# Side-chain requirements of a minibinder against a YbjN domain-containing protein

The target was a YbjN domain-containing protein from Myxococcota, possibly a single domain of it. Its binding site lay mainly on β-strands and adjoining loops, and mixed nonpolar side chains with charged ones. None of the binders was made or assayed, and all structures and outcomes were computed.

Target sequence: MTMAADDDTKRAITLVEEAIGRLGIDAASAKLTGDADVASYVLRRGSARIVVAVHAPAAGREGSLRIAAPVVKIPAADAQRAALFQHVLELNARELVGAAFGLLGGDVVVVSERALRDLDASEVDAAIRSVGRLADSWDDALATRFSTQRSSDQRSE

Starting binder, a helical design of 69 residues: SFLLFLLFFADEAFDNGASDDSIRSQIQSFRDYIERNADDYSPEEIREAREALEALYRRFERRLRRRRQ

Folding the sequences together gives this model.
């Protein structure tokens, strides 16, 4: 780690790398970036693919742990898009703890974000597990119901 | 593709106050990641990611030149 960061950021990076190790993944191999502002990791386990990022404090914003996974591609047809968006907003209101569906690029994603302060190892483990479980639990159902593709699918059109 | 998702995930952070040095570092790190992990992704995912990364790089270079001017 080469990040010039406060104690909470350094501690969060250690916690994340230890959590990655508990998943059987080499943290150095998983690392995407590690600079003064952000350390991020790509976790691949079977078809599950997740990004984990630790953001240092900046510009009046406290540091944060952000974990995300893509779920399905946003469908091109207007009716299917509208129905999908309504459905995931309803899921956000009723079904999620510590995470939410969102839109990023061409994907519906699941995101979890929290402050670094008082972060502990069990919370990192739980956040990674929760994002992965939600993405996996909903990708088939959303893809089928709204006539789109799972984000985890290889292109085979 | 997942690689495009990663680019959008990183690009979102750029708008949240990332320094120019950090953005440059992240673009280079993403290039290195694609090269190191090319066998884990389809050739089409790799091609799409390289194209998107080059577009991001050109946008960033244009932005950086204006700030230094």
């Amino acid at each position: 780690m080469t990040m010039a960061a406060d104690d909470d950021t350094k501690r969060a990076i250690t916690l994340v790398e230890e959590a990655i190790g508990r998943l059987g993944i080499d943290a150095a191999s998983a690392k995407l970036t590690g600079d003064a502002d952000v350390a991020s990791y790509v976790l691949r386990r079977g078809s599950a693919r997740i990004v984990v990022a630790v953001h240092a404090p900046a510009a009046g914003r406290e540091g944060s742990l952000r974990i995300a996974a893509p779920v399905v591609k946003i469908p091109a047809a207007d009716a299917q898009r509208a129905a999908l968006f309504q459905h995931v907003l309803e899921l956000n209101a009723r079904e999620l703890v510590g995470a939410a569906f969102g839109l990023l690029g061409g994907d519906v994603v699941v995101v979890s974000e929290r402050a670094l302060r008082d972060l502990d190892a069990s919370e990192v483990d739980a956040a990674i597990r929760s994002v992965g479980r939600l993405a996996d639990s909903w990708d088939d159902a959303l893809a089928t119901r709204f006539s789109t593709q799972r984000s985890s699918d290889q292109r085979s059109e | 593709s997942f690689l495009l998702f990663l680019l959008f995930f990183a690009d979102e952070a750029f708008d949240n106050g990332a320094s120019d040095d950090s953005i440059r570092s992240q673009i280079q790190s993403f290039r290195d990641y694609i090269e190191r992990n090319a066998d884990d992704y389809s050739p089409e995912e790799i091609r799409e990611a390289r194209e998107a990364l080059e577009a991001l790089y050109r946008r960033f270079e244009r932005r950086l030149r204006r700030r230094r001017q």

Each mutant was built on and compared with the reference, the best design up to that point, which was initially the starting binder. All substitutions were in the binder.

## 1. Position 1

The first mutant carried valine in place of Ser1, a terminal residue that grazed the target's Lys73. Its predicted binding was far worse than that of the reference. Valine made no steady contact, the binder shifted, and the backbone of its Ser19 lost a hydrogen bond to the target's Asp37. The slight original contact did not explain so large an effect.

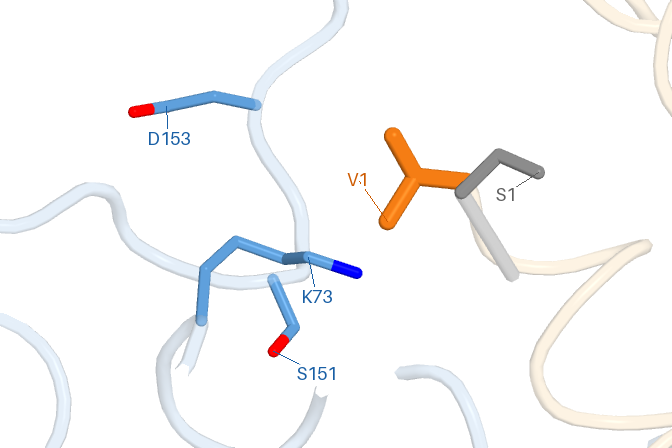
Valine in place of Ser1 near Lys73, Ser151 and Asp153, with the old side chain gray, the new one orange and target residues blue. The close-ups each come from a single predicted structure, whose polar contacts are dashed; the description keeps to bonds found in a majority of the models.

## 2. Position 40

Glutamate was introduced in place of Asp40, which packed against and formed a salt bridge with the target's Arg44, and made a backbone hydrogen bond with its Arg49. The modelled interaction was essentially undisturbed, and the reference stood. Glutamate kept only the salt bridge, suggesting that charge mattered more here than side-chain length.

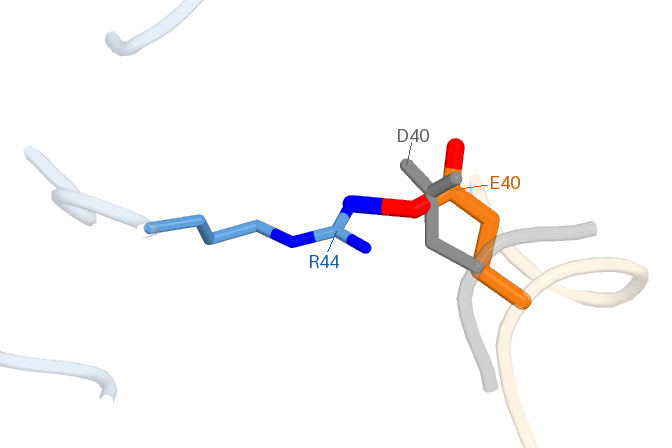
Glutamate in place of Asp40, beside the target's Arg44.

## 3. Positions 9, 12 and 33

This mutant combined tyrosine in place of Phe9, leucine in place of Glu12 and phenylalanine in place of Tyr33. On the target, Phe9 lay against Val51, Ala53, Arg66, Ala68 and Leu104, and Glu12 paired with Arg66. Tyr33, in the second helix, rested on Leu32 and Val42 and hydrogen-bonded to Arg44.

Modelling suggested a large loss of affinity, and no reliable bound arrangement emerged. A buried hydroxyl, a lost salt bridge or a lost hydrogen bond could each have contributed.

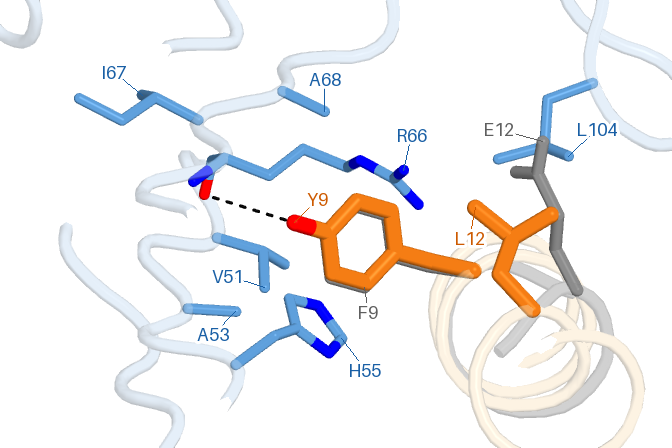
Tyrosine in place of Phe9 and leucine in place of Glu12, with target residues including Val51, Ala53, Arg66 and Leu104.

## 4. Positions 2, 22 and 25

Aspartate in place of Phe2 was accompanied by histidines in place of Ser22 and Ser25. Phe2 packed against the target's Val42, Arg49 and Pro70, Ser22 hydrogen-bonded to its Asp35 and Asp37, and Ser25 brushed Asp35. The mutant was predicted to be a far inferior binder and could not be placed with confidence. Charge in a largely nonpolar pocket was a plausible cause, although the histidines could not be excluded.

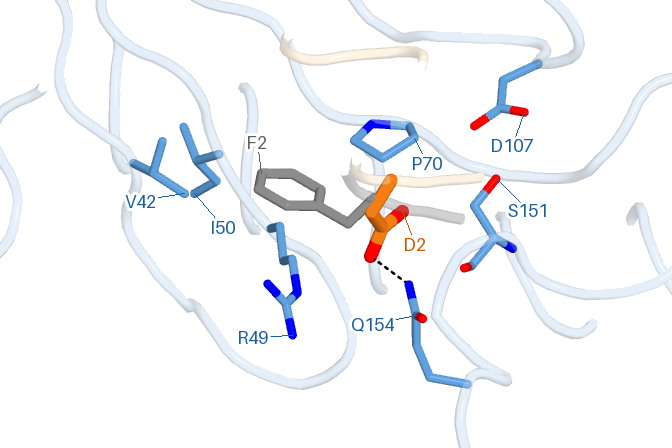
Aspartate in place of Phe2, with target residues including Val42, Arg49 and Pro70.

## 5. Position 12

Isoleucine was evaluated in place of Glu12, the first-helix partner of the target's Arg66. The computed effect on binding was unfavorable. Isoleucine hardly reached Arg66, and the binder's Tyr41 lost its packing against the target's Arg49. The penalty probably reflected removal of the salt bridge.

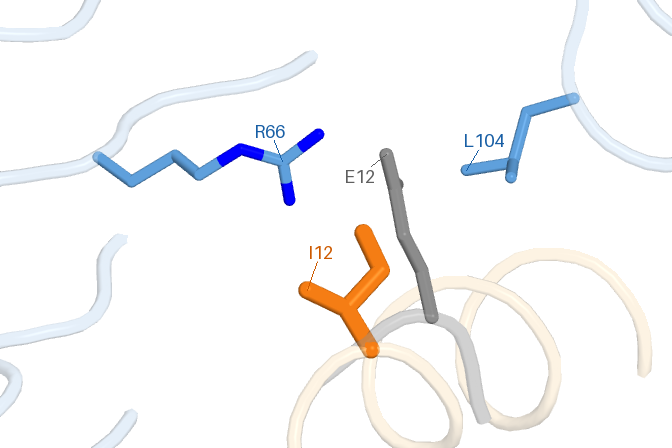
Isoleucine in place of Glu12, near the target's Arg66 and Leu104.

## 6. Position 30

Isoleucine was placed in the second helix instead of Phe30, which packed on the target's Leu32. This mutant was expected to bind much like the reference and was not adopted. Isoleucine only skimmed Leu32, but the binder's Leu6 moved from Val42 onto Leu32, its Phe2 gained Val51, and its Ser29 bonded to the Leu32 backbone. These gains may have offset the loss of the binder's Arg36 hydrogen bond and Asp40 packing.

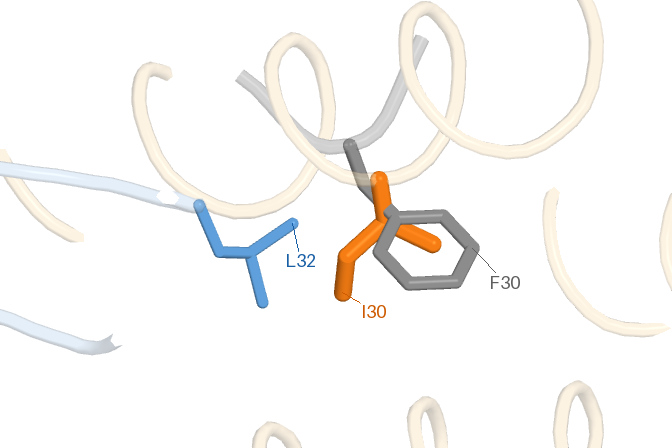
Isoleucine in place of Phe30, beside the target's Leu32.

## 7. Position 30

Threonine in place of Phe30 put a small polar residue where the ring had met the target's Leu32. Predicted binding was worse than that of the reference. Threonine made no stable contact, and although the binder's Phe2 gained the target's Val51, its Leu6 lost that residue and its Arg36 lost a hydrogen bond. Nonpolar bulk here may have helped to seat neighboring side chains.

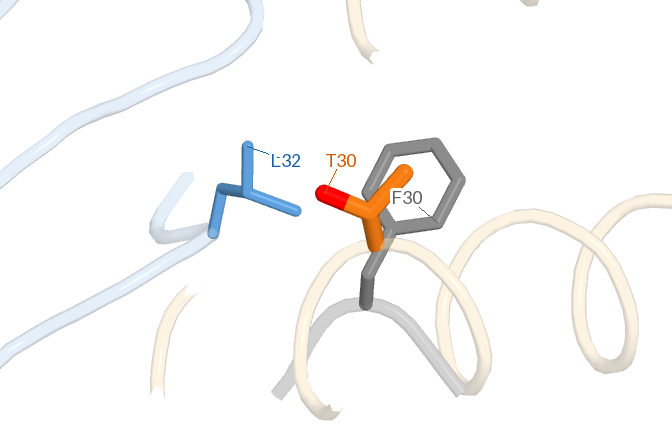
Threonine in place of Phe30, beside the target's Leu32.

## 8. Positions 13, 41 and 47

This mutant carried serine in place of Ala13, phenylalanine in place of Tyr41 and threonine in place of Arg47. Ala13 lightly touched the target's His55, the loop residue Tyr41 packed on its Arg49, and Arg47, in the third helix, had no steady partner on the target.

The modelled interaction was reinforced, and this mutant became the reference. Ser13 remained marginal, Phe41 only grazed Arg49 and Thr47 made no lasting contact. The contacts therefore did not explain the gain, and no single substitution could be credited.

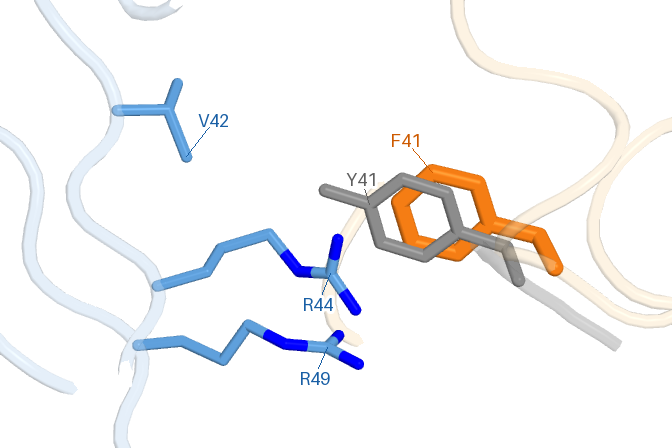
Phenylalanine in place of Tyr41, near the target's Val42, Arg44 and Arg49.

## 9. Position 8

Aspartate was introduced in place of Phe8, which lay against the target's Leu104 and Gly105. Modelling suggested that affinity was retained, and the reference was unchanged. Aspartate still packed on Leu104, though not on Gly105. The position was probably exposed enough to accommodate a charge.

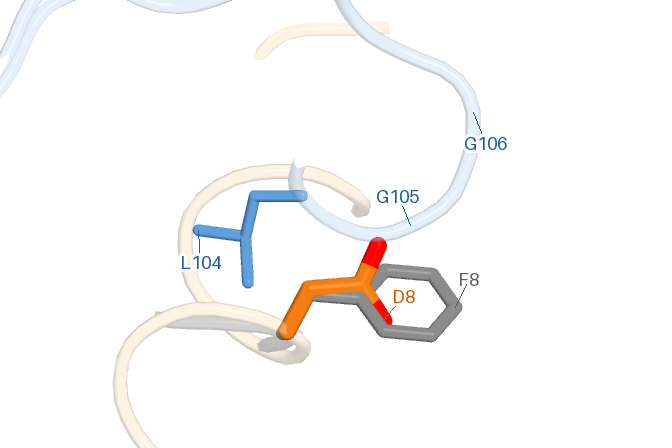
Aspartate in place of Phe8, near the target's Leu104, Gly105 and Gly106.

## 10. Positions 16, 25 and 40

Arginines in place of Asn16 and Ser25 were combined with glutamate in place of Asp40. On the target, Asn16 hydrogen-bonded to Arg61, Ser25 packed on Asp35, and Asp40 paired with Arg44.

The mutant was predicted to be an equivalent binder and was not carried forward. Arg25 formed a salt bridge with Asp35, and Glu40 kept the one with Arg44. Arg16 packed on His55 and paired with Glu113 but approached the target's Arg61 and Arg66, so repulsion may have cancelled the new attractions.

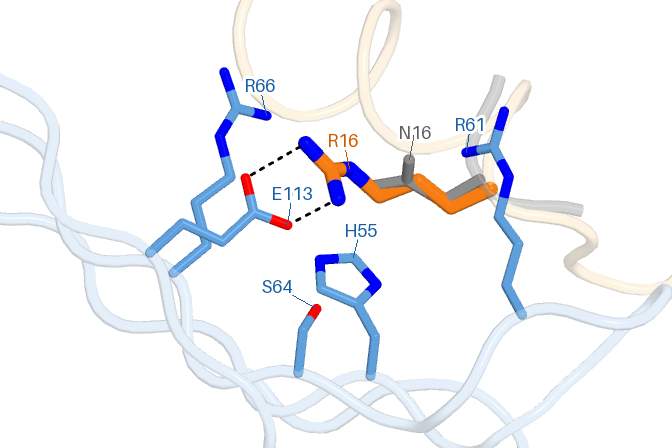
Arginine in place of Asn16, among target residues including His55, Arg61, Arg66 and Glu113.

## 11. Position 2

Tyrosine was evaluated in place of Phe2, adding a hydroxyl to the ring held by the target's Val42, Arg49 and Pro70. The prediction for binding was unfavorable. Tyrosine preserved these contacts and also reached Arg44, so lost packing was not the explanation. The pocket may have accommodated the polar group poorly.

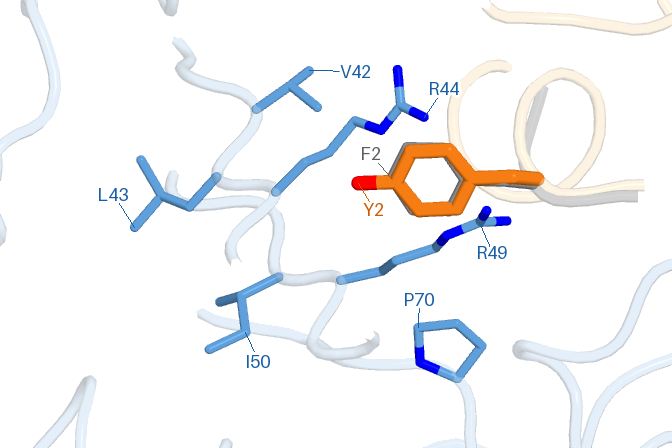
Tyrosine in place of Phe2, with target residues including Val42, Arg44, Arg49 and Pro70.

## 12. Position 33

Arginine was introduced in place of Tyr33, which covered the target's Leu32 and Val42. This mutant was expected to bind far more loosely, and no dependable complex was obtained. The substitution presumably removed aromatic packing while bringing positive charge near the target's Arg44.

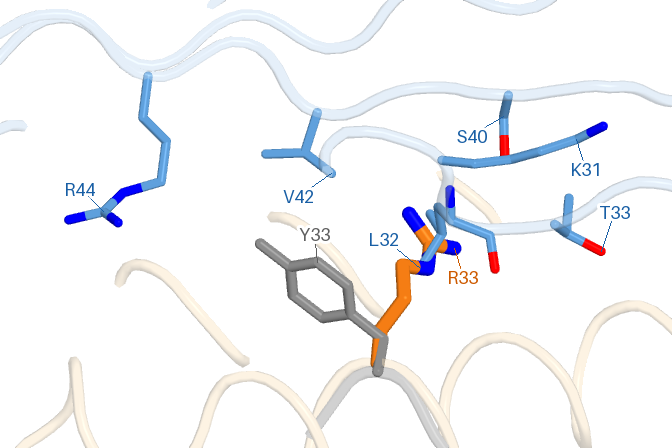
Arginine in place of Tyr33, laid onto the earlier design's pose, with target residues including Leu32, Val42 and Arg44.

## 13. Positions 16, 25 and 39

Arginines in place of Asn16 and Ser25 were now joined by glycine in place of Asp39. Asn16 and Ser25 met the target's Arg61 and Asp35, respectively, whereas Asp39 had no steady contact. Predicted binding was on par with that of the reference, which was kept. The arginines again paired with Glu113 and Asp35, and Gly39 stayed off the target. The proximity of Arg16 to the target's Arg61 and Arg66 may again have offset any benefit.

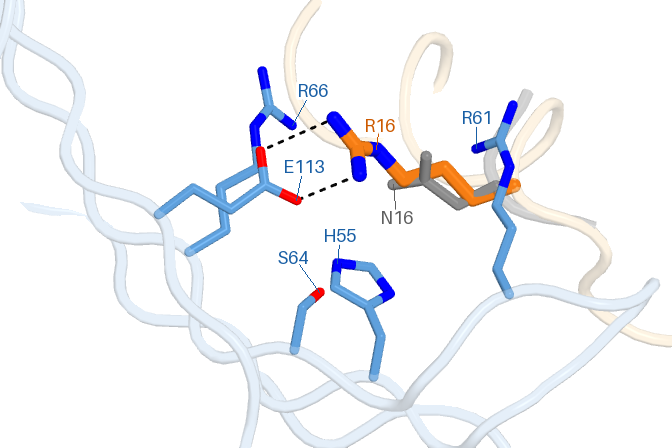
Arginine in place of Asn16, with target residues including Arg61, Arg66 and Glu113.

## 14. Position 2

Methionine in place of Phe2 put a flexible chain into the pocket formed by the target's Val42, Arg49 and Pro70. The modelled interaction was severely undermined. Methionine retained Arg49 and Pro70 but lost Val42, and the binder's Phe9 lost the target's Ala53. Together with the tyrosine result, this suggested a need for a rigid, nonpolar ring.

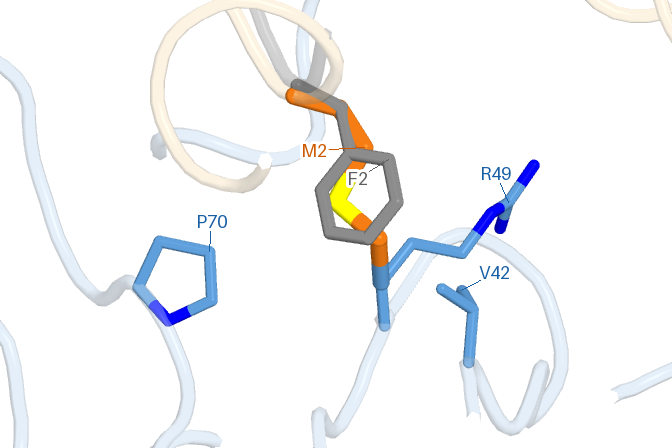
Methionine in place of Phe2, near the target's Val42, Arg49 and Pro70.

## 15. Position 30

Isoleucine in place of Phe30, the neighbor of the target's Leu32, was examined again, now alongside Ser13, Phe41 and Thr47. Modelling suggested a gain in affinity, and the mutant became the reference. As before, isoleucine scarcely met Leu32, the binder's Leu6 exchanged Val42 for Leu32, and its Phe2 reached Val51. This time its Ser25 also hydrogen-bonded to the target's Asp35, and no other contacts were lost. The benefit thus appeared indirect and dependent on the surrounding sequence.

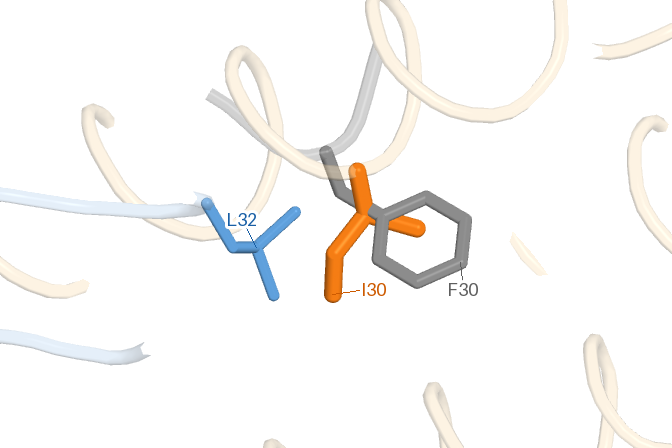
Isoleucine in place of Phe30, next to the target's Leu32.

## 16. Position 30

Threonine was introduced in place of Ile30, which lay at the edge of the target's Leu32. The mutant was predicted to be an inferior binder and was set aside. Threonine touched Leu32 just as lightly, and the binder's Tyr33 gained a hydrogen bond to the target's Arg49. However, Leu6 lost the target's Val51 and Ser25 lost its bond to Asp35. Both threonine mutants thus dislodged Leu6 from Val51, consistent with a supporting role for a nonpolar residue here.

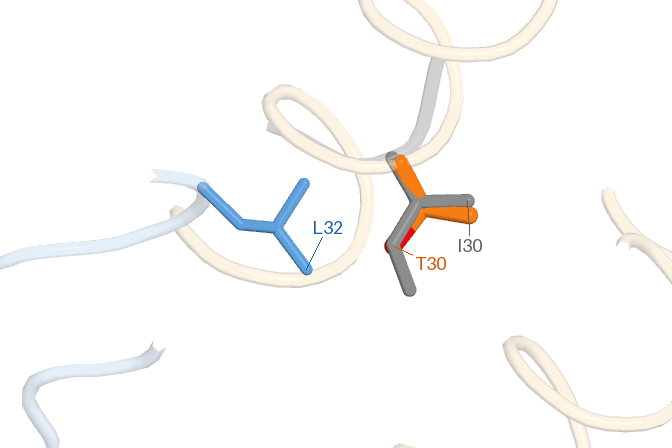
Threonine in place of Ile30, next to the target's Leu32.

## What the predictions favored

The best design was mutant 15, which differed from the start by Ser13, Ile30, Phe41 and Thr47. Its interface was modelled with confidence, and its predicted binding was far better than that of the starting binder.

Final sequence: SFLLFLLFFADESFDNGASDDSIRSQIQSIRDYIERNADDFSPEEITEAREALEALYRRFERRLRRRRQ

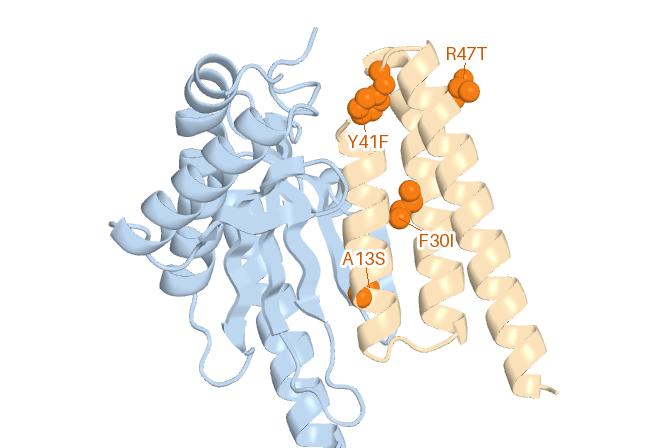
The final complex, with the target pale blue, the binder pale orange and side chains that differ from the start as orange spheres.

The modelled interface centered on the binder's Phe2, Phe5, Leu6 and Phe9, which covered the nonpolar strand surface around the target's Val51, Ala68 and Pro70. Of these, only position 2 was varied alone, and the predictions favored phenylalanine there. They also favored Tyr33 over the target's Leu32 and Val42, and a nonpolar residue at position 30, with isoleucine preferred in the later background.

At the rim, the predictions favored Glu12 opposite the target's Arg66 and accepted either acid at position 40 opposite Arg44. The binder's serines 19, 22 and 25 hydrogen-bonded to the target's Asp35 or Asp37. Position 8 tolerated aspartate, while arginines at 16 and 25 brought no net gain in the combinations tried. The substitutions to avoid, as modelled, were valine at position 1, tyrosine or methionine at 2, isoleucine at 12, threonine at 30 and arginine at 33.